User: What is the target, and where does the binder sit on it?

Model: It is ribosomal protein S10, or possibly one domain of it, from an unclassified Nitzschia. The site spans the start of the chain, a helix end with its following loop, and neighboring strands. All structures and binding effects here are computed predictions, not measurements.

User: The target sequence is: MEEIIVNRVRVRIESYNHRSLNFAQKYIINTLKISSKILFINLISLPMTKKIYCVLRSPHVDKDSREHFEIRTHKRILDIYYNSKFNIVNFFDFINLNLSPEIFFRVIAI

The starting binder, a nanobody numbered sequentially along its chain, is: QVQLQESGGGLVQPGGSLRLSCAASGSIDVVMLMGWYRQAPGKQREQVATINAWGHTDYADSVKGRFTISRDNAKNTVYLQMNSLKPEDTAVYYCNAIFLDRSDPVDESWGQGTQVTVSS

The predicted pose of the binder on its target:
Amino acid sequence: MEEIIVNRVRVRIESYNHRSLNFAQKYIINTLKISSKILFINLISLPMTKKIYCVLRSPHVDKDSREHFEIRTHKRILDIYYNSKFNIVNFFDFINLNLSPEIFFRVIAI
Amino acid sequence: QVQLQESGGGLVQPGGSLRLSCAASGSIDVVMLMGWYRQAPGKQREQVATINAWGHTDYADSVKGRFTISRDNAKNTVYLQMNSLKPEDTAVYYCNAIFLDRSDPVDESWGQGTQVTVSS
């Protein structure tokens, strides 16, 4: 009896740049959709995190010259359901070579 | 749970055509893959054609160019158009669906099968 074995993997992508993250998300999804062995992709947008930094403009300047900077981290999760015959490792190797350096890419579950 | 209702089998002469239908009903969140398998007497069940959620198809080599699978997502129904039928296509044809159920992440359902007979 022939049976299709379905595997799932979770991928997390993050970036400080919202546009770069959107582009990377679309690139990954569209590249996966080329293969008939990809069954489903579930996209989850995680809450943005924000860090605020207070710095002085000069070492001897008073408190009235302080500046505030904020760093925002945008986050997405992709749950990929695929036929076990699909070589997911080769796909991730390919993607790592082609993603912008602004994208933090991790595989969470195999 | 999820039930698959097959129809369209029968007796046909070589070179003829048949169209199989399979409708999925029940508690379904997402149908990830639907397809057709067949089993001839004394042989193992083999994949004939599958279609994924985006419409990408995969065919057995023995049926390429003769069979066409299609899908109506609104009805959760898959069709198999079988043209240029040959005696070696004689088998019981089974519908299969792989889907997300509300209770489980991944589940699978099979139809009861429909007989296709190709003979003179």

How do they meet?

Model: In the model, the binder's CDR1 packs against target Leu39, Phe40 and Tyr81. CDR2 lies along target Lys33 to Ile41, while CDR3 covers target Ile4, Val6, Phe40 and Tyr81. The best design so far is the template for each new one.

User: What do the binder edits A53R in CDR2 and V106I in CDR3 do?

Model: Predicted binding is essentially unchanged, so the template stays. Ala53 grazes target Leu39 and Val106 rests on target Val6 and Tyr81, but the new design cannot be placed reliably enough to compare contacts.

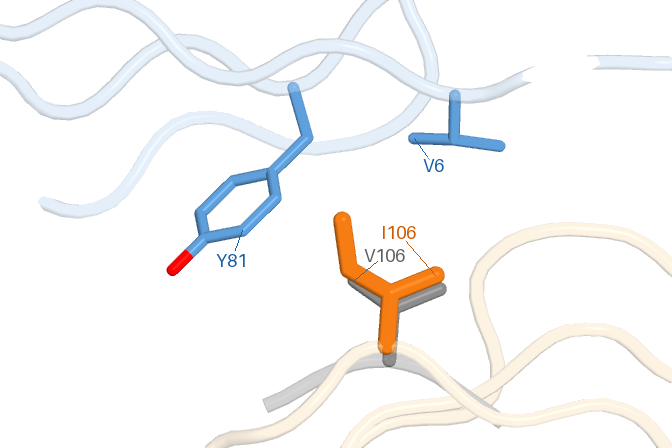
V106I beside target Val6 and Tyr81, with the old side chain gray, the new one orange and target residues blue. Here and below, any dashes link polar atoms that lie close in one sampled model; only those that persist from model to model count as bonds in the text.

User: What about A53I and D58E, both in CDR2?

Model: Predicted binding is improved, and this becomes the template. Ile53 reaches target Phe40, a good partner for a hydrophobic side chain. Asp58 has no lasting contact, whereas the longer Glu58 hydrogen-bonds to target Ser36 and forms a salt bridge with Lys37. Either edit could be responsible.

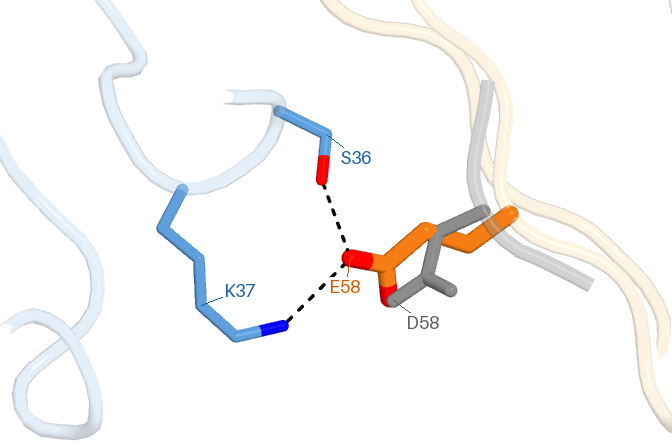
D58E with target Ser36 and Lys37.

User: And N52V with E58T, in the same loop?

Model: That design comes out far behind in the prediction, with no dependable pose. Valine's side chain cannot supply Asn52's hydrogen bond to the target Ile38 backbone, and threonine lacks Glu58's charge and reach. Both losses may matter.

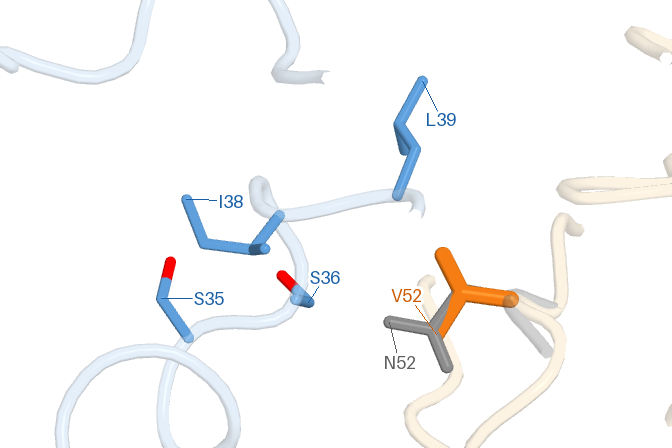
N52V, laid onto the earlier pose, with target Ser35, Ser36, Ile38 and Leu39.

User: How does L33V in CDR1 fare with W54Y in CDR2?

Model: The pair is computed to be favorable and joins the template. Binder Val33 keeps target Leu39 but lets go of Ile4. Tyr54 covers less than tryptophan, yet still packs against target Lys33 and Phe40 and adds a hydrogen bond to the Ile41 backbone. That bond may outweigh the lost packing, though binder His56 also gains contact with target Ile34.

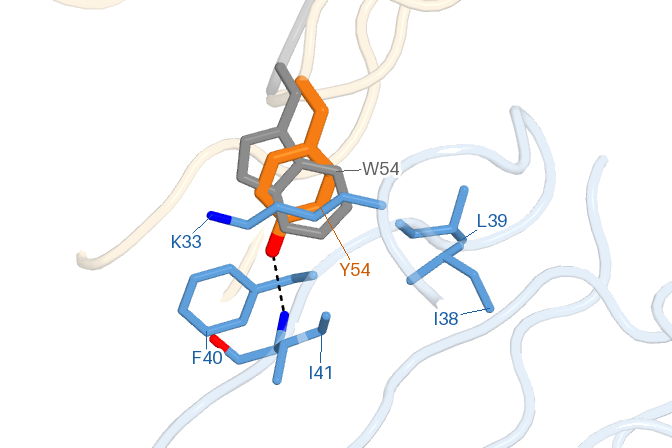
W54Y with target Lys33 and Ile38 to Ile41.

User: What happens with Y54H, plus E108A in CDR3?

Model: Predicted binding is sharply reduced, and the pose is uncertain. Alanine removes a negative charge near target Glu3, which seems unlikely to hurt, so suspicion falls on replacing Tyr54 with a shorter ring.

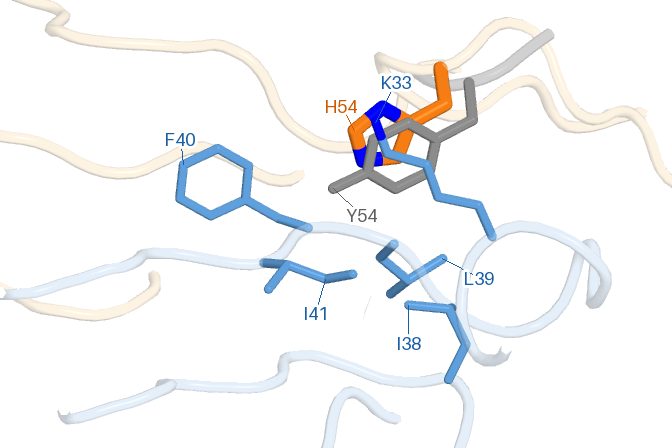
Y54H with target Lys33 and Ile38 to Ile41.

User: And G55N in CDR2 with R102E in CDR3?

Model: They are computed to be strongly unfavorable, and no reliable placement emerges. Neither original residue touches the target consistently, so contacts do not explain this. The loop may need glycine's flexibility, or the charge reversal may matter.

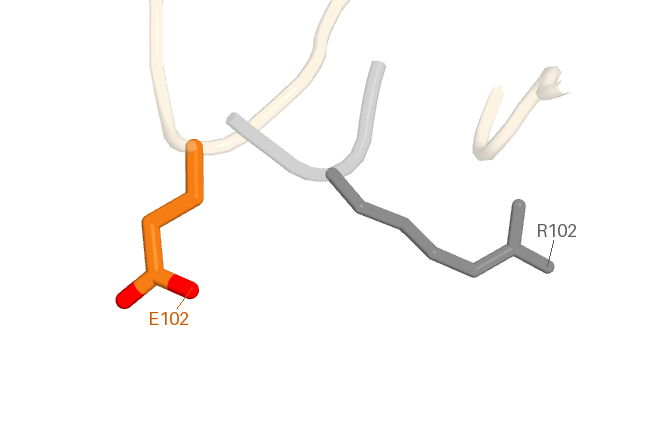
R102E, laid onto the earlier pose, with no target residue near enough to draw.

User: What about I53L, T57P and E108R together?

Model: This design comes out ahead in the prediction and is the new template. In CDR2, Leu53 keeps target Phe40, and Pro57 only brushes Ser36, as threonine does. Arg108 turns repulsion from target Glu3 into a salt bridge and hydrogen-bonds to the Ile4 backbone. Binder Asp104 also gains a hydrogen bond to target Tyr81, while His56 leaves Ile34. No single edit can claim the credit.

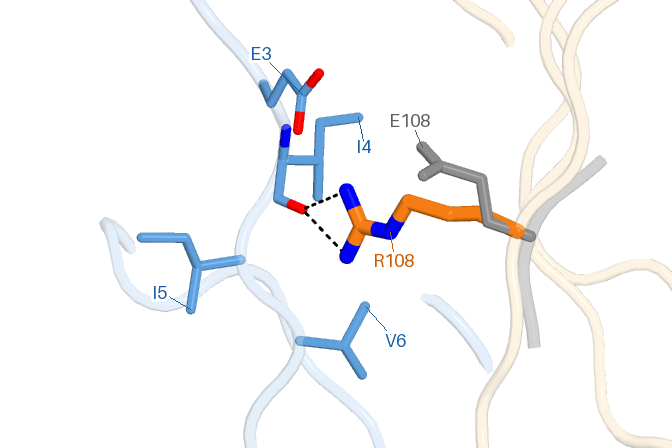
E108R with target Glu3, Ile4, Ile5 and Val6.

User: How do Y54F and V106P compare with that?

Model: Predicted binding is reduced. Phe54, lacking the hydroxyl, loses the hydrogen bond to target Ile41 and shifts from Phe40 toward Ile38. Pro106 keeps valine's contacts, but binder Asp104 loses its bond to target Tyr81. The missing hydroxyl is a plausible cause, as is proline's constraint on CDR3.

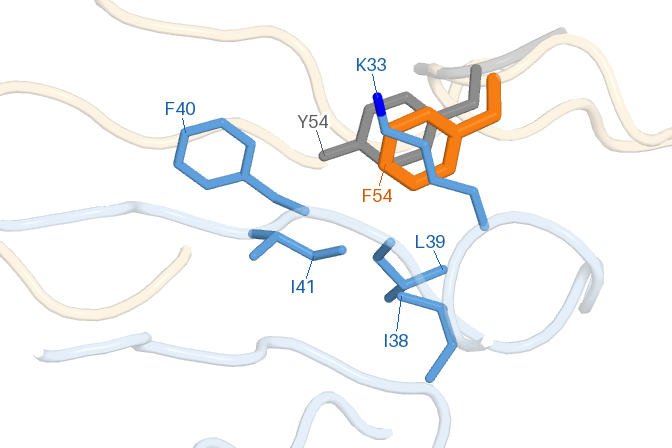
Y54F with target Lys33 and Ile38 to Ile41.

User: And Y54H with L100I in CDR3?

Model: In the prediction, it comes out well behind. His54 holds only target Lys33, losing Phe40 and the Ile41 bond. Ile100 keeps leucine's contacts with target Phe40 and Tyr81, and binder Thr50 picks up Ile4. Histidine again looks the likelier problem.

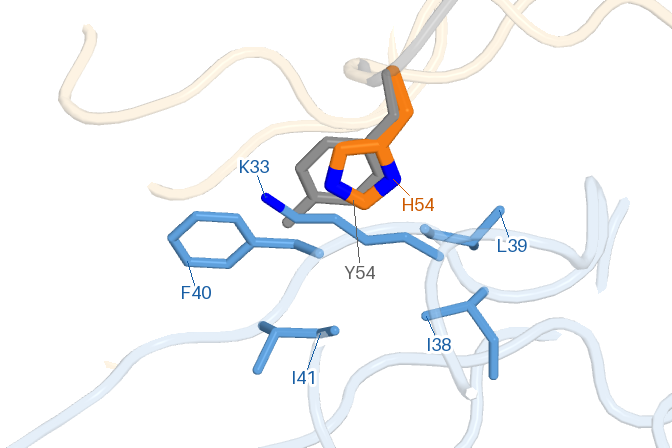
Y54H with target Lys33 and Ile38 to Ile41.

User: What does H56N in CDR2 do with D107E in CDR3?

Model: Predicted binding is about the same, so neither is kept. Asn56 preserves histidine's hydrogen bond to the target Lys33 backbone and its packing on Ser36, and adds Ser35. Neither acid at binder position 107 engages the target. The bond from binder Asp104 to Tyr81 disappears without evident cost.

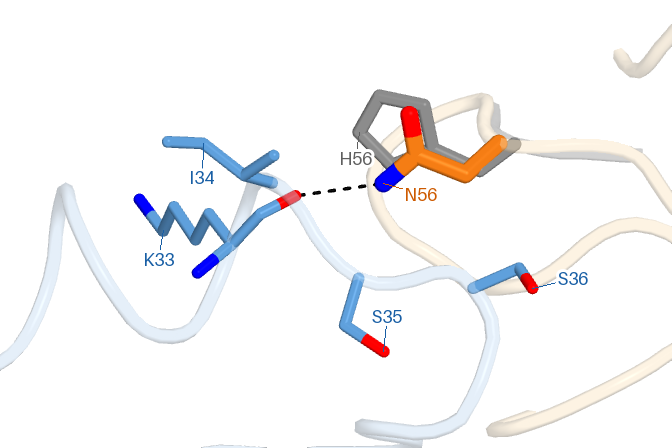
H56N with target Lys33 to Ser36.

User: What if H56N comes with V106I and R108N?

Model: The design comes out level in the prediction, and the template stands. Asn56 and Ile106 keep their predecessors' contacts. Asn108 merely skims target Glu3, giving up arginine's salt bridge and backbone bond, so these appear dispensable here. Binder Asp104 loses target Tyr81, while Val33 gains Ile4.

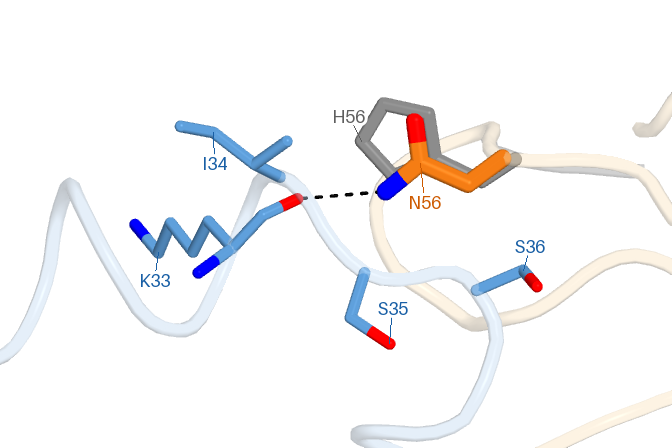
H56N with target Lys33 to Ser36.

User: And H56N and V106I on their own?

Model: These are computed to be neutral and are not adopted. Asn56 again bonds to the target Lys33 backbone, and Ile106 sits on Val6 and Tyr81. This design differs from the previous one only at position 108, suggesting that arginine and asparagine serve about equally there.

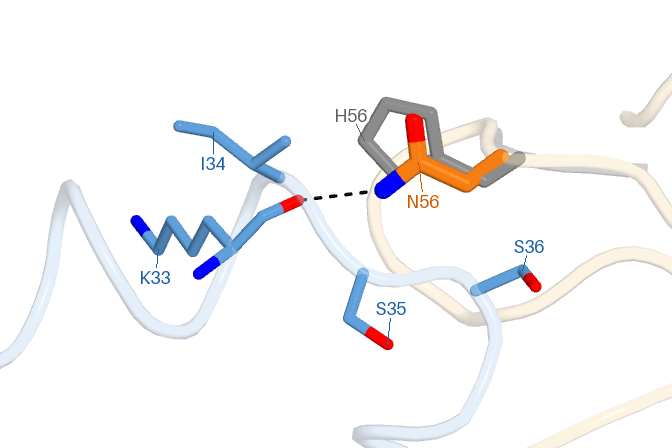
H56N with target Lys33 to Ser36.

User: What about P57N with L100V?

Model: Predicted binding is greatly reduced. The shorter Val100 keeps target Tyr81 but no longer reaches Phe40. Asn57 loses proline's light touch on target Ser36, and binder Glu58 stops packing there. Poorer hydrophobic cover or an altered CDR2 shape could account for it.

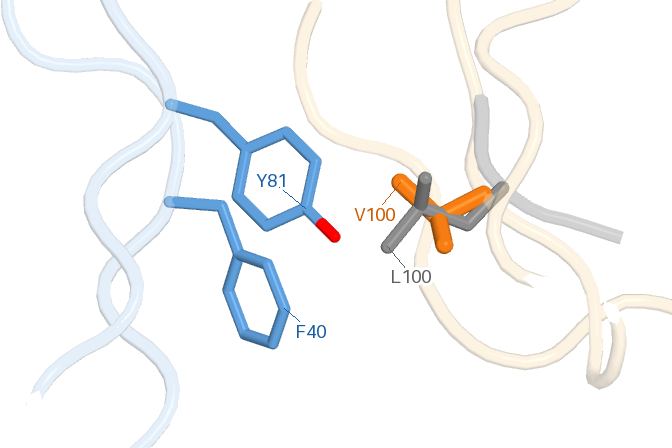
L100V with target Phe40 and Tyr81.

User: How does E58S fare with R108M?

Model: The combination is computed to be highly unfavorable. Ser58 loses both target Ser36 and Lys37, while Met108 loses the Glu3 salt bridge and just grazes Ile4. Since arginine is replaceable in another design, losing Glu58 probably matters more.

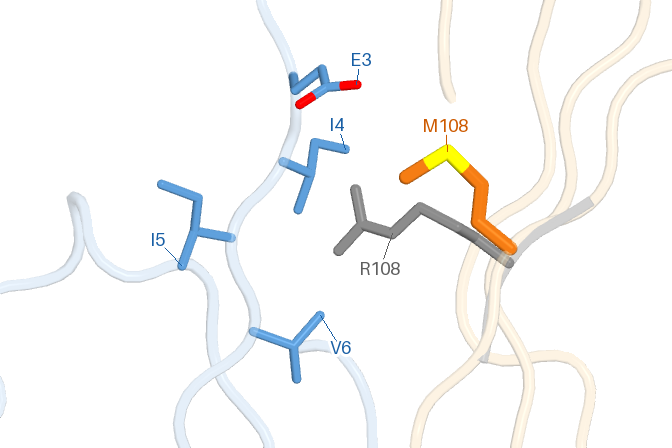
R108M with target Glu3, Ile4, Ile5 and Val6.

User: And E58Q with I98Y in CDR3?

Model: It comes out far behind in the prediction, without a trustworthy pose. Glutamine has glutamate's length but no charge to pair with target Lys37. Tyrosine may also be too bulky where Ile98 meets target Ile4 and Val6.

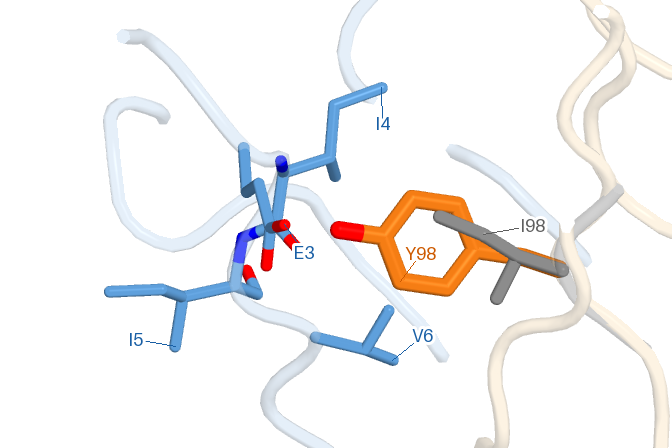
I98Y, laid onto the earlier pose, with target Glu3 to Val6.

User: What do L53R and L100E do?

Model: They are computed to be unfavorable. Arg53 still lies against target Phe40, but Glu100 hardly touches it and loses Tyr81. Binder Asp104 also loses its salt bridge to target Arg8 and its bond to Tyr81. A charge probably suits this aromatic patch poorly at position 100.

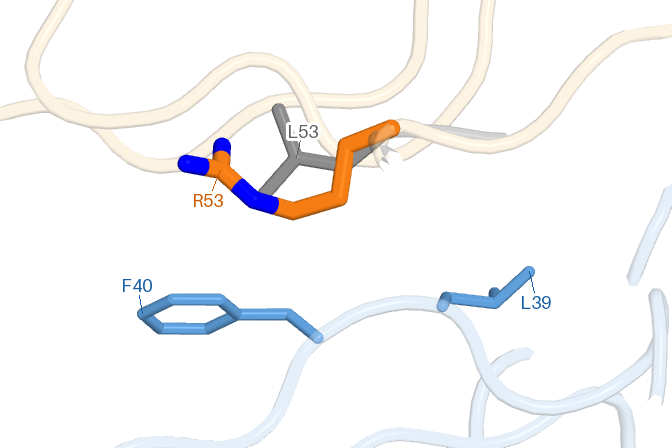
L53R with target Leu39 and Phe40.

User: What about E58L with R108N?

Model: Predicted binding is reduced. Leu58 only brushes target Ser36 and cannot pair with Lys37, and Asn108 makes no lasting contact. Asparagine is tolerated at 108 in an earlier design, which points to the missing glutamate.

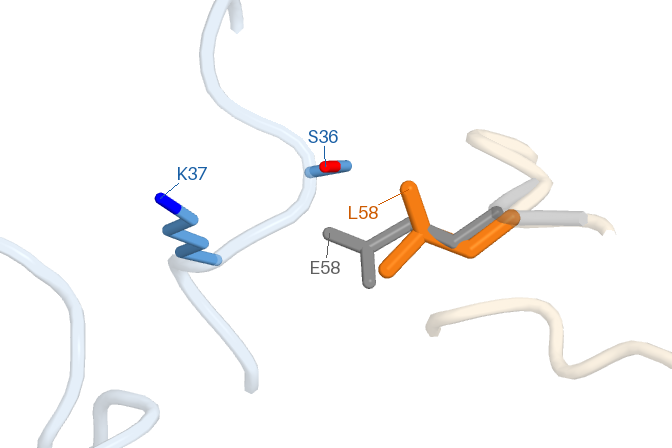
E58L with target Ser36 and Lys37.

User: And N52F, L53V and R108K?

Model: That design comes out a long way behind in the prediction, and its position is unresolved. Phenylalanine cannot replace Asn52's hydrogen bonds to the backbone of target Ser36 and Ile38, and it may crowd that loop. Valine shortens the reach toward target Phe40, while lysine retains the positive charge. N52F is the leading suspect, though untested alone.

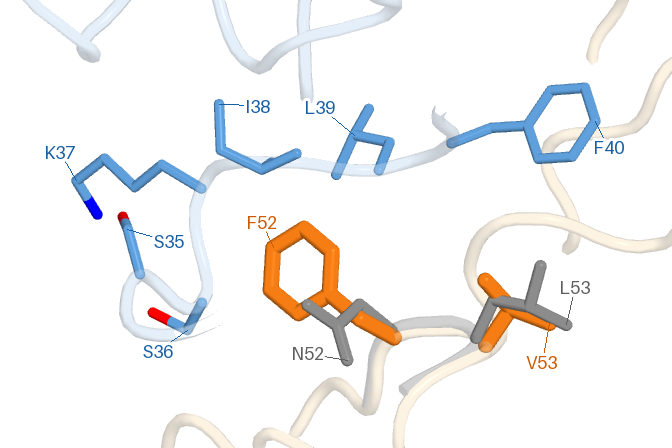
N52F and L53V, laid onto the earlier pose, with target Ser35 to Phe40.

User: Which design is best overall?

Model: The template carrying L33V, A53L, W54Y, T57P, D58E and E108R. Its predicted binding is greatly improved over the start, with moderate confidence in the modelled interface.

Its sequence is: QVQLQESGGGLVQPGGSLRLSCAASGSIDVVMVMGWYRQAPGKQREQVATINLYGHPEYADSVKGRFTISRDNAKNTVYLQMNSLKPEDTAVYYCNAIFLDRSDPVDRSWGQGTQVTVSS

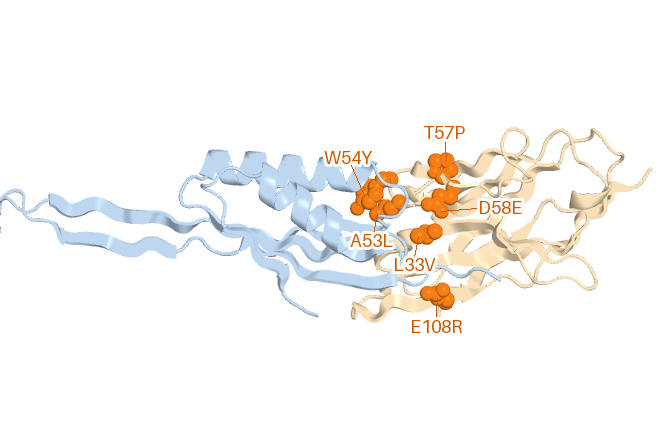
The final complex, with the target pale blue, the binder pale orange and side chains that differ from the start as orange spheres.

User: What does this target want from a binder?

Model: The predictions favor hydrophobic cover over the target's strands, with polar partners alongside. Binder Val30, Met32, Val33, Leu53 and Leu100 cover the patch formed by target Leu39, Phe40 and Tyr81, while Ile98 and Val106 meet Val6. In CDR2, they favor Asn52 bonding to the target loop's backbone, Tyr54 combining an aromatic ring with a bond to target Ile41, and Glu58 reaching target Ser36 and Lys37.

There is latitude elsewhere: histidine or asparagine at binder position 56, valine or isoleucine at 106, and arginine or asparagine at 108, near target Glu3.

The predictions discourage hydrophobic replacements for Asn52, histidine or phenylalanine at 54, uncharged residues at 58, and a shorter or acidic residue at 100. Because every design combines edits, these preferences for individual positions remain inferences.